# Reshaping a minibinder's interface with a tail protein

Target, a tail protein or one domain of it: MTPEGLKFISKALKPLVNYHFLYYKTDKVEYPYWVGEYLENEYSAETNYQETTFILTGVTRGSYLELEKQKEIIKKALKDKRAILPSGTGIAVYFDYSMPIRVDDIELQKIQINLTIQEWEV

Starting minibinder, 70 residues: GELEREARRLEVLVAENFQAFQASVREVKRLKNSGDGPAFSRAKAELERTENAYLDAVDRLEAQRRLMAQ

The predicted pose of the binder on its target:
Amino acid sequence: MTPEGLKFISKALKPLVNYHFLYYKTDKVEYPYWVGEYLENEYSAETNYQETTFILTGVTRGSYLELEKQKEIIKKALKDKRAILPSGTGIAVYFDYSMPIRVDDIELQKIQINLTIQEWEV
Amino acid sequence: GELEREARRLEVLVAENFQAFQASVREVKRLKNSGDGPAFSRAKAELERTENAYLDAVDRLEAQRRLMAQ
């Protein structure tokens, strides 16, 4: 994932939800929150094409419905989003799926969102 | 010109800072369940520092490119 592509995702999410990359960054946990991380899937040197799986995990101790509302906000903000980044790199964001995550702590609710991020030289 | 040279310098800075950030990500992941609390705390602080550095470098490159588009 490119530096500008990661910033593009962060810039879209931070105004909408309590978003952190990799780990929750403050000592006091404020629910609900979302943690993002990525896995790189594919690169083609011929087109400078890169595909990334971006994973968002939402966590709350409140109601599942609260978390589901935020998932819909994220989906609306990112689904089928396309742009040309300042470097000239193209970016496209696809919503793959979401699913509830079973946890041993009965008071926690979790949702996972999987996105595909495609980046290519324009 | 001099504007293009600065843009290329900033492109290198972005690449270097992003590599340092990615290395910090790997180190935090490595230490997360290691049992070494002080090392994990230092890795998290370094991750925050490198994340801020890469984002600042990207902001500077974006500003340079806007200048060149005028």

The binder laid two helices across the target. On the target's N-terminal helix, P3 and L6 offered nonpolar surface beside the charged E4 and K7. The site also took in the target's strand residues F21, E37 and Y38, a loop carrying L22, Y23 and K25, and another carrying P86 and S87.

All structures and outcomes here were computed, not measured, and real binding may differ. Each design added one mutation to the reference, meaning the best design up to that point.

## 1. V25L

The design carrying V25L was predicted to bind more weakly than the reference. Binder V25, on the first helix, had rested against target L22. Leucine is also nonpolar but reaches further, so it may have fitted poorly, although no reliable pose emerged to show this.

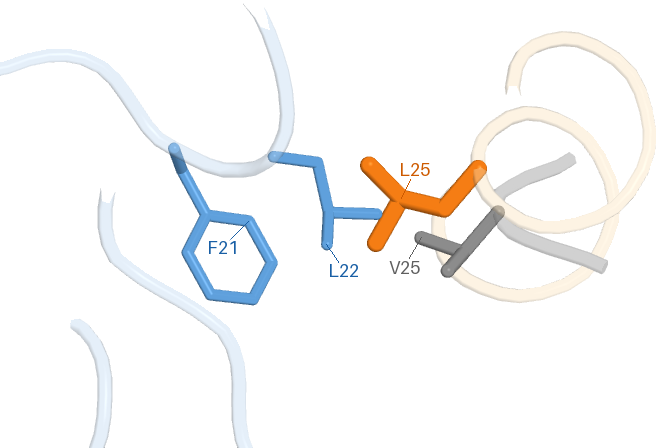
V25L beside target F21 and L22, with the old side chain gray, the new one orange and target residues blue. These views use one predicted model apiece and draw its polar contacts as dashes; the text goes by what most predictions agree on, which may be fewer bonds.

## 2. E51D

In silico, the affinity of the E51D design declined relative to the reference. Binder E51, on the second helix, had formed a salt bridge with target K25. Aspartate kept the charge on a shorter side chain, suggesting that charge alone was not enough. Its own contacts could not be established.

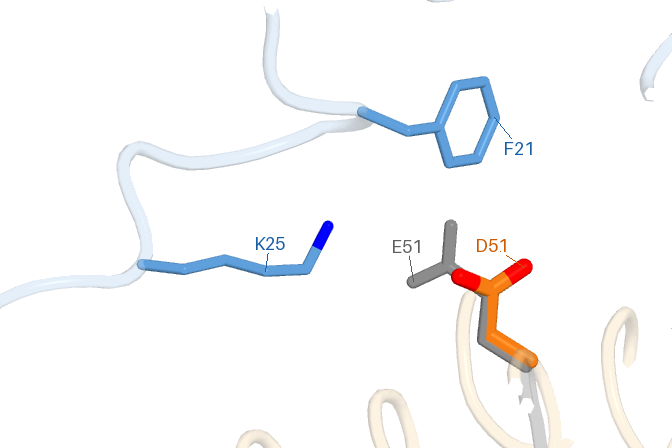
E51D laid onto the reference pose, with target F21 and K25.

## 3. E62P

Were E62P adopted, the target was expected to be held more weakly. Binder E62 had paired with target K7 and touched target P86, while lying near the like charge of target E4. Proline cannot form a salt bridge and tends to disrupt helices. Either could explain the decline, but the new pose was uncertain.

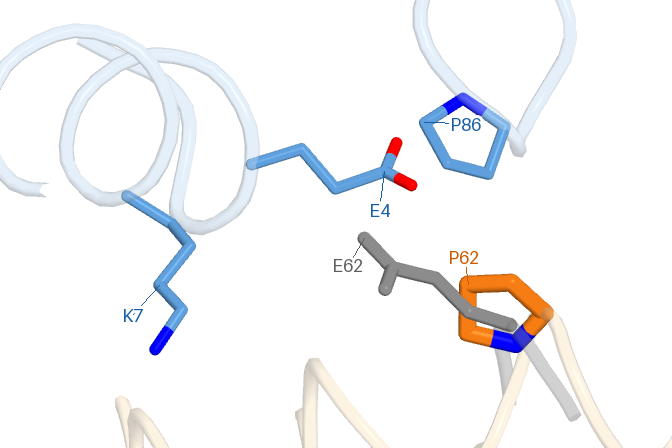
E62P with target E4, K7 and P86.

## 4. E62H

The modelled complex with the E62H design was less tight than the reference. Again, the binder could not be placed reliably. Histidine suits a helix better than proline but also lacks a negative charge, so losing the pairing with target K7 was a plausible cost of both mutations.

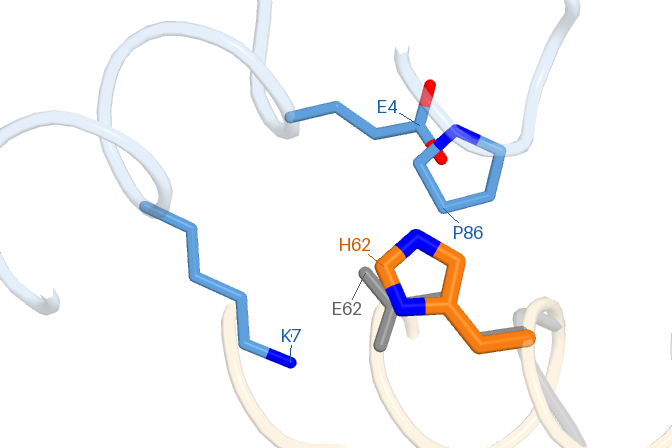
E62H overlaid on the reference pose, near target E4, K7 and P86.

## 5. F18R

With F18R, the binder appeared in the prediction to hold the target less tightly. Binder F18, on the first helix, had covered target M1, T2, P3 and L6. No dependable pose was found with arginine, whose charge probably suited this largely nonpolar patch poorly.

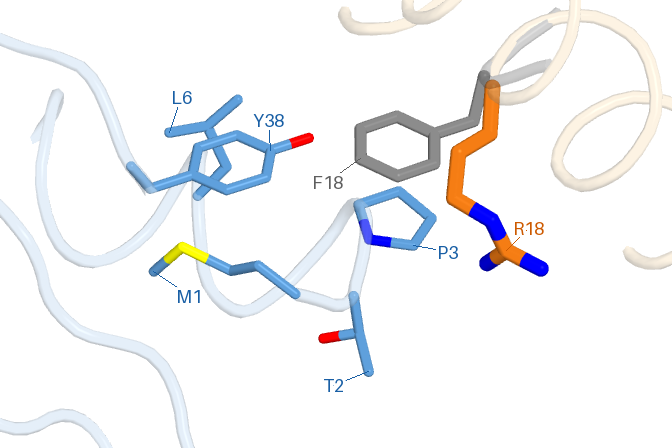
F18R laid onto the reference pose, with target M1, T2, P3, L6 and Y38.

## 6. R65Y

The binder was altered by R65Y, and its predicted grip tightened greatly. Binder R65, near the end of the second helix, had made a salt bridge with target E4 and a hydrogen bond to the backbone of target P86. Tyrosine gave up both but stayed against target P86 and S87, while binder V58 and E62 gained contact with target E4.

Aromatic rings often sit well against proline, and that fit may have outweighed the lost polar bonds. This design became the reference.

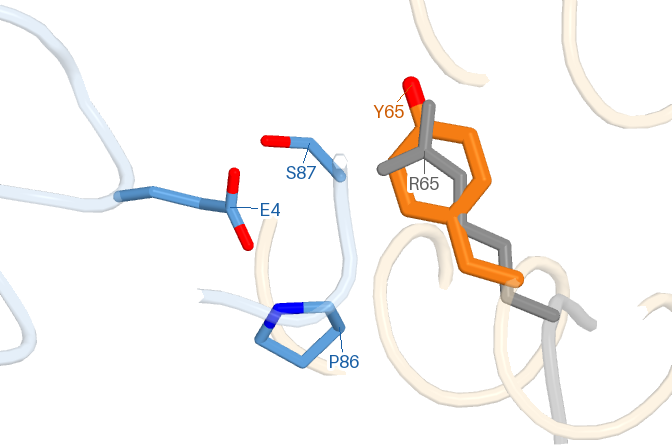
R65Y with target E4, P86 and S87.

## 7. K44V

On evaluation, K44V gave stronger predicted binding than the reference. Both lysine and valine at this second-helix position leaned on target Y23, and the salt bridge between binder E51 and target K25 disappeared. The contacts did not explain the gain, though a compact nonpolar side chain may suit the tyrosine ring better. K44V was carried forward alongside R65Y.

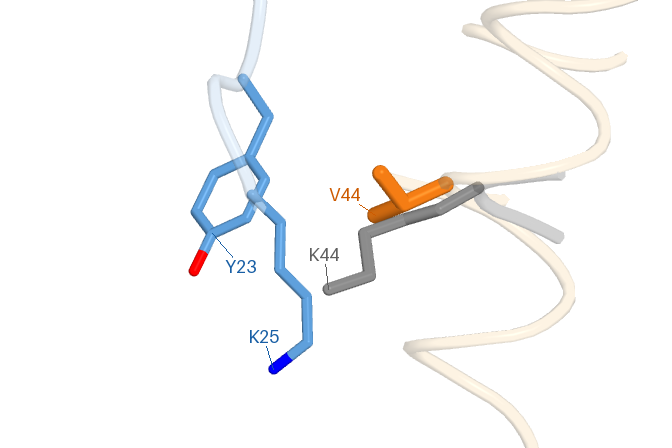
K44V beside target Y23 and K25.

## 8. Y65R

The computed affinity of the Y65R design fell far below that of the reference. Arginine regained its salt bridge with target E4 and still touched target S87, but no longer lay against target P86. Binder V58 and E62 also lost their packing with target E4. The reversal supported the idea that fit mattered more here than charge pairing.

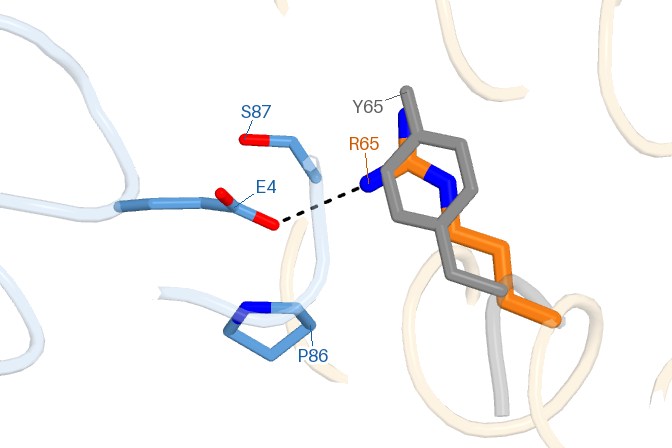
Y65R with target E4, P86 and S87.

## 9. E51M

Adopting E51M was predicted to leave the target held far more weakly. In the reference, binder E51 only grazed target K14 and F21, and methionine yielded no trustworthy pose. Such faint contacts did not account for so large a loss. With the bridge to target K25 already gone, the preference for glutamate remained unexplained.

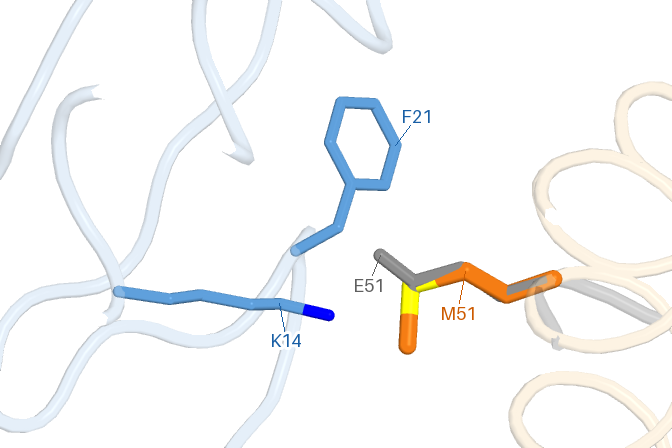
E51M overlaid on the reference pose, near target K14 and F21.

## 10. Q22H

The complex with the Q22H design was modelled as far less tight than the reference. Binder Q22, on the first helix, had hydrogen-bonded to target Y38, whereas histidine merely brushed target L22.

The pose also shifted. Binder F18 left target P3 and L6 for target F21, binder F21 moved from target L6 to L22, and binder V25 reached target Y23. The rigid ring may have been hard to accommodate without drawing these residues off the target's helix.

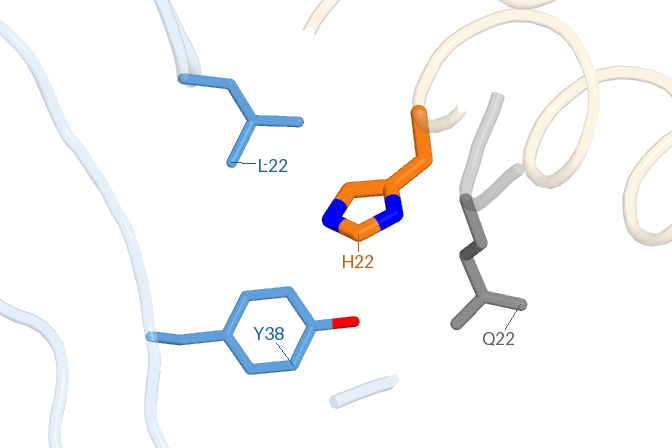
Q22H with target L22 and Y38.

## 11. V58F

With V58F, the binder appeared to bind far less tightly in the model. Like valine, phenylalanine at this second-helix position touched target P3, E4 and K7. Binder Y54 gained hydrogen bonds to the backbone of target P3 and K7, but packing was lost between binder K29 and target L22, and between binder E62 and target E4. The larger side chain probably disturbed how the helices sat.

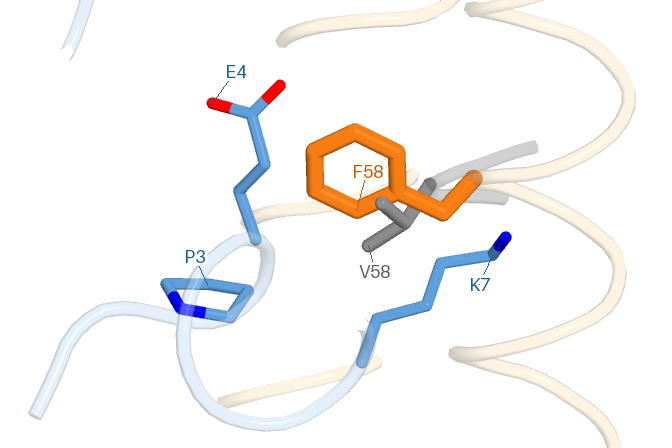
V58F against target P3, E4 and K7.

## 12. F18M

The F18M mutation greatly loosened the binder's predicted grip. Phenylalanine had contacted target P3 and L6, but methionine settled on target F21. Binder F21 traded target L6 for L22, and binder L47 gained target Y23, while binder V25 and V28 lost target F21 and L22, respectively. Taken with F18R, this suggested that the position needed the ring's shape as well as nonpolar character.

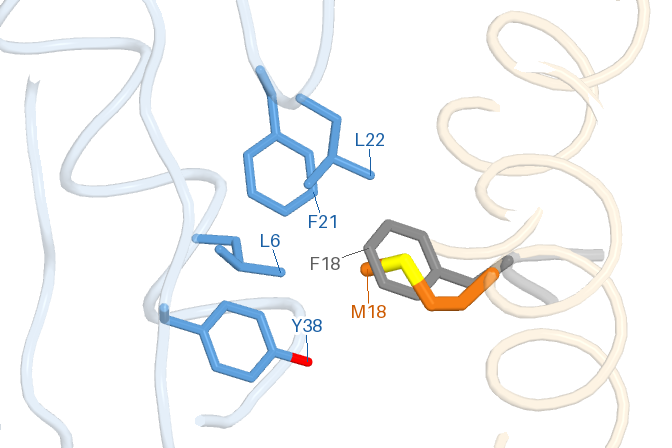
F18M with target L6, F21, L22 and Y38, the old binder laid onto the new pose.

## 13. V44Q

When evaluated, V44Q gave far weaker predicted binding than the reference. Glutamine still met target Y23, so the contacts alone offered no explanation. Both lysine and glutamine, flexible and polar at the tip, had now ranked below valine, consistent with a preference for a small nonpolar group.

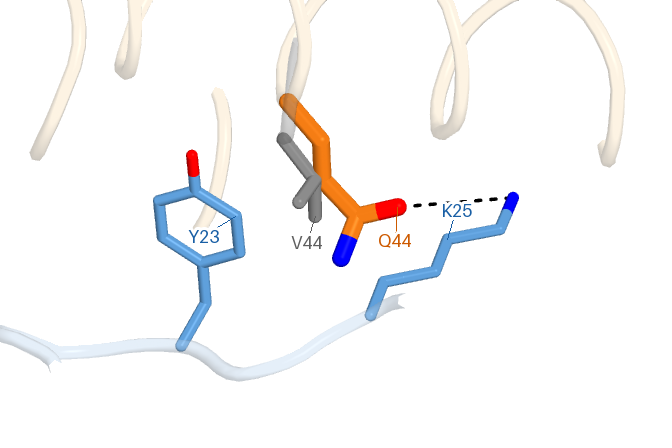
V44Q beside target Y23 and K25.

## 14. Y65Q

In silico, the affinity of the Y65Q design dropped steeply from that of the reference. The mutation removed the ring that had lain on target P86 and S87, and the resulting pose was unreliable. Like arginine, glutamine probably could not supply the broad, flat surface that suited this loop.

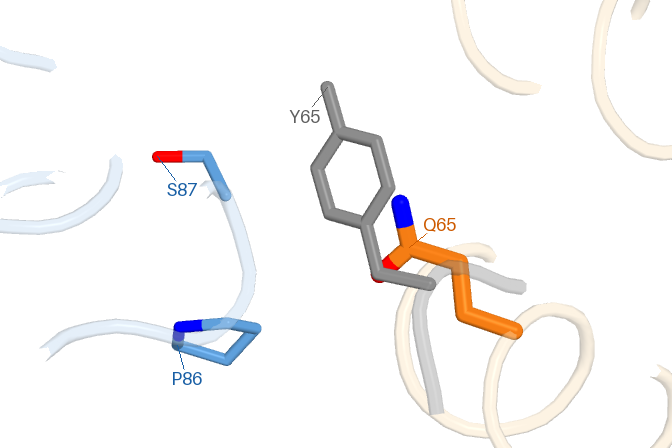
Y65Q with target P86 and S87.

## 15. F40E

Were F40E adopted, the expected hold on the target would be much weaker. Binder F40, on the second helix, had rested on target Y23. Glutamate kept that contact and added a hydrogen bond to it, and binder Y54 gained one to the backbone of target K7. These bonds apparently did not repay the exchange of an aromatic ring for a charge, which is costly to shield from water.

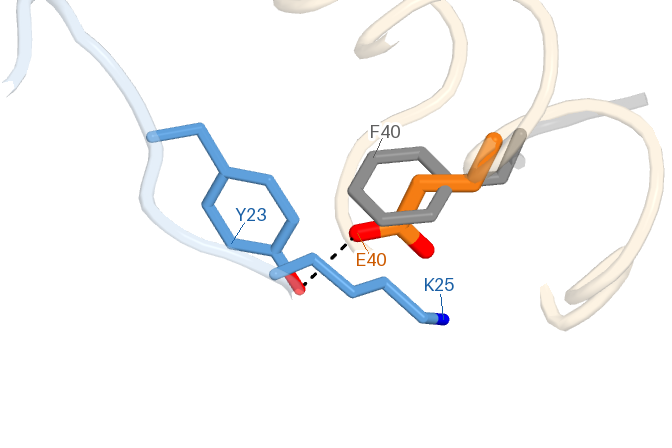
F40E near target Y23 and K25.

## 16. Y54L

The computed complex with the Y54L design was tighter than the reference. Binder Y54, midway along the second helix, had lain against target P3 and L6, which leucine only skimmed. Binder D59 gained packing with target K7, binder R66 approached that same positive charge, and binder F18 lost target L6.

These mixed changes did not clearly explain the gain, though the smaller residue may have let the helix settle better. Y54L joined K44V and R65Y in the reference.

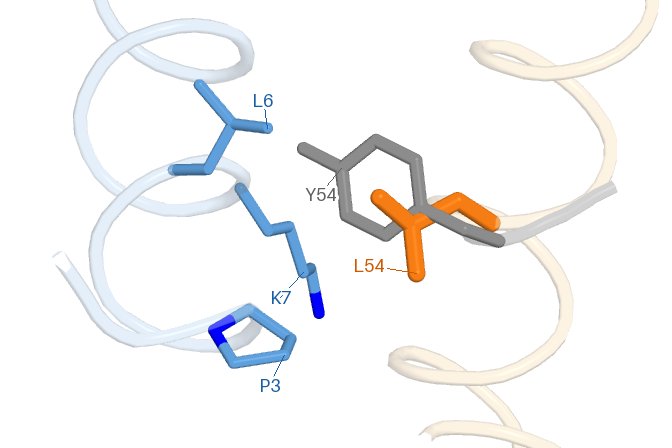
Y54L with target P3, L6 and K7.

## 17. K32I

With K32I, the modelled binder appeared to hold the target about as tightly as before. Binder K32, on the first helix, had no consistent partner, whereas isoleucine reached target Y23. The added nonpolar contact brought no clear benefit, and the mutation was not kept.

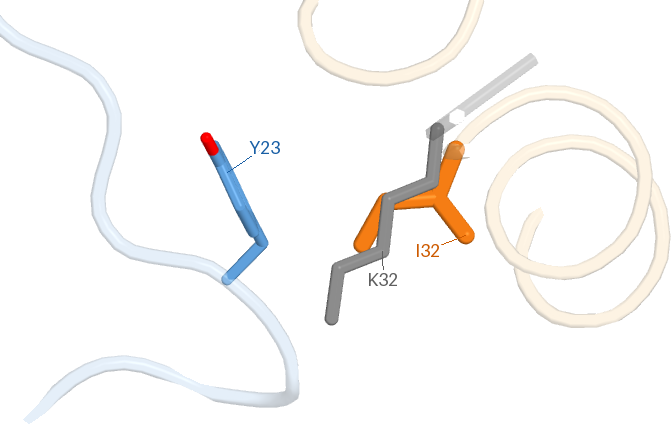
K32I beside target Y23.

## 18. Q22G

The binder was altered by Q22G, leaving its predicted grip about as it was. In this reference, binder Q22 only brushed target Y38. Glycine made no lasting contact, and the salt bridge between binder K29 and target E37 was lost. Neither interaction seemed essential, suggesting that Q22H had suffered more from adding a ring than from removing glutamine. The reference retained Q22.

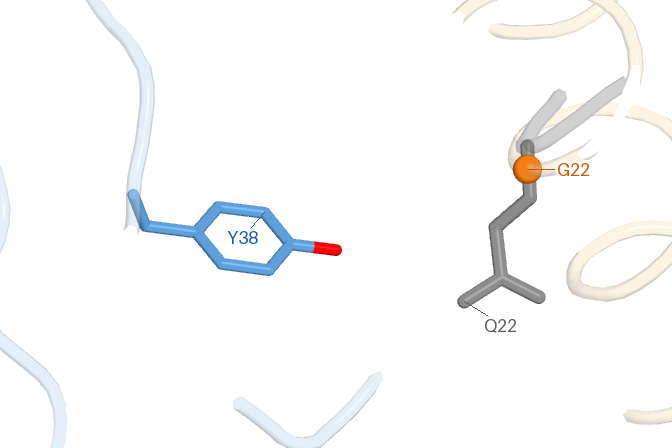
Q22G near target Y38.

## 19. V58N

The design carrying V58N was predicted to bind far more weakly than the reference. Asparagine stayed against target P3 and K7 and hydrogen-bonded to the P3 backbone, but lost target E4. Binder E62 also drew away from target E4, and binder D59 lost its packing with target K7. Together with V58F, this implied a space suited to something both small and nonpolar.

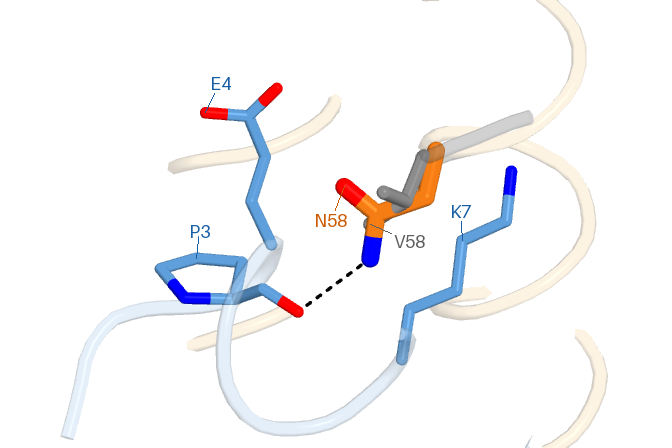
V58N against target P3, E4 and K7.

## The resulting binder

The best design combined K44V, Y54L and R65Y. It was predicted to bind far more strongly than the start, with a confidently modelled interface.

Final sequence: GELEREARRLEVLVAENFQAFQASVREVKRLKNSGDGPAFSRAVAELERTENALLDAVDRLEAQYRLMAQ

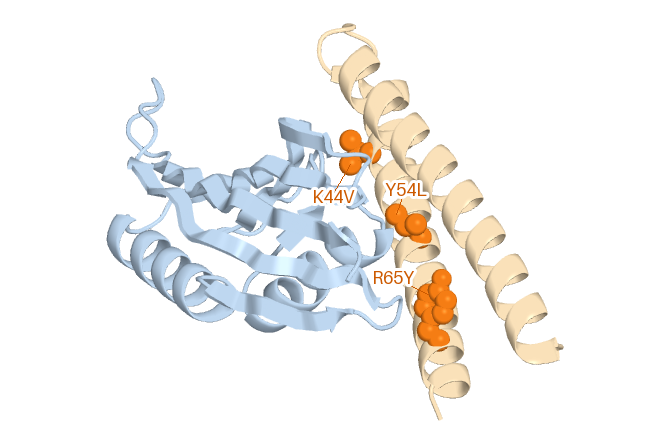
The whole final complex, with the target pale blue, the binder pale orange and the side chains from K44V, Y54L and R65Y as orange spheres.

## What this target wants from a binder

Against the target's N-terminal helix, the predictions favored an aromatic binder F18 on target P3, a small nonpolar binder V58, and leucine over tyrosine at binder position 54. They also favored an acidic binder E62, which paired with target K7 alongside binder D59. At target Y23, they preferred the binder's aromatic F40 and compact V44, and at target P86 and S87, the ring of binder Y65. Binder V25 and E51 outranked the replacements tried.

On the binder, the predictions argued against extra bulk at 25 or 58, histidine at 22, flexible substitutes for the rings at 18 and 65, and proline or histidine at 62. Polar side chains fared poorly at 40, 44 and 58. Overall, they favored well-fitted nonpolar and aromatic surfaces over hydrogen bonds or salt bridges gained at the expense of that fit.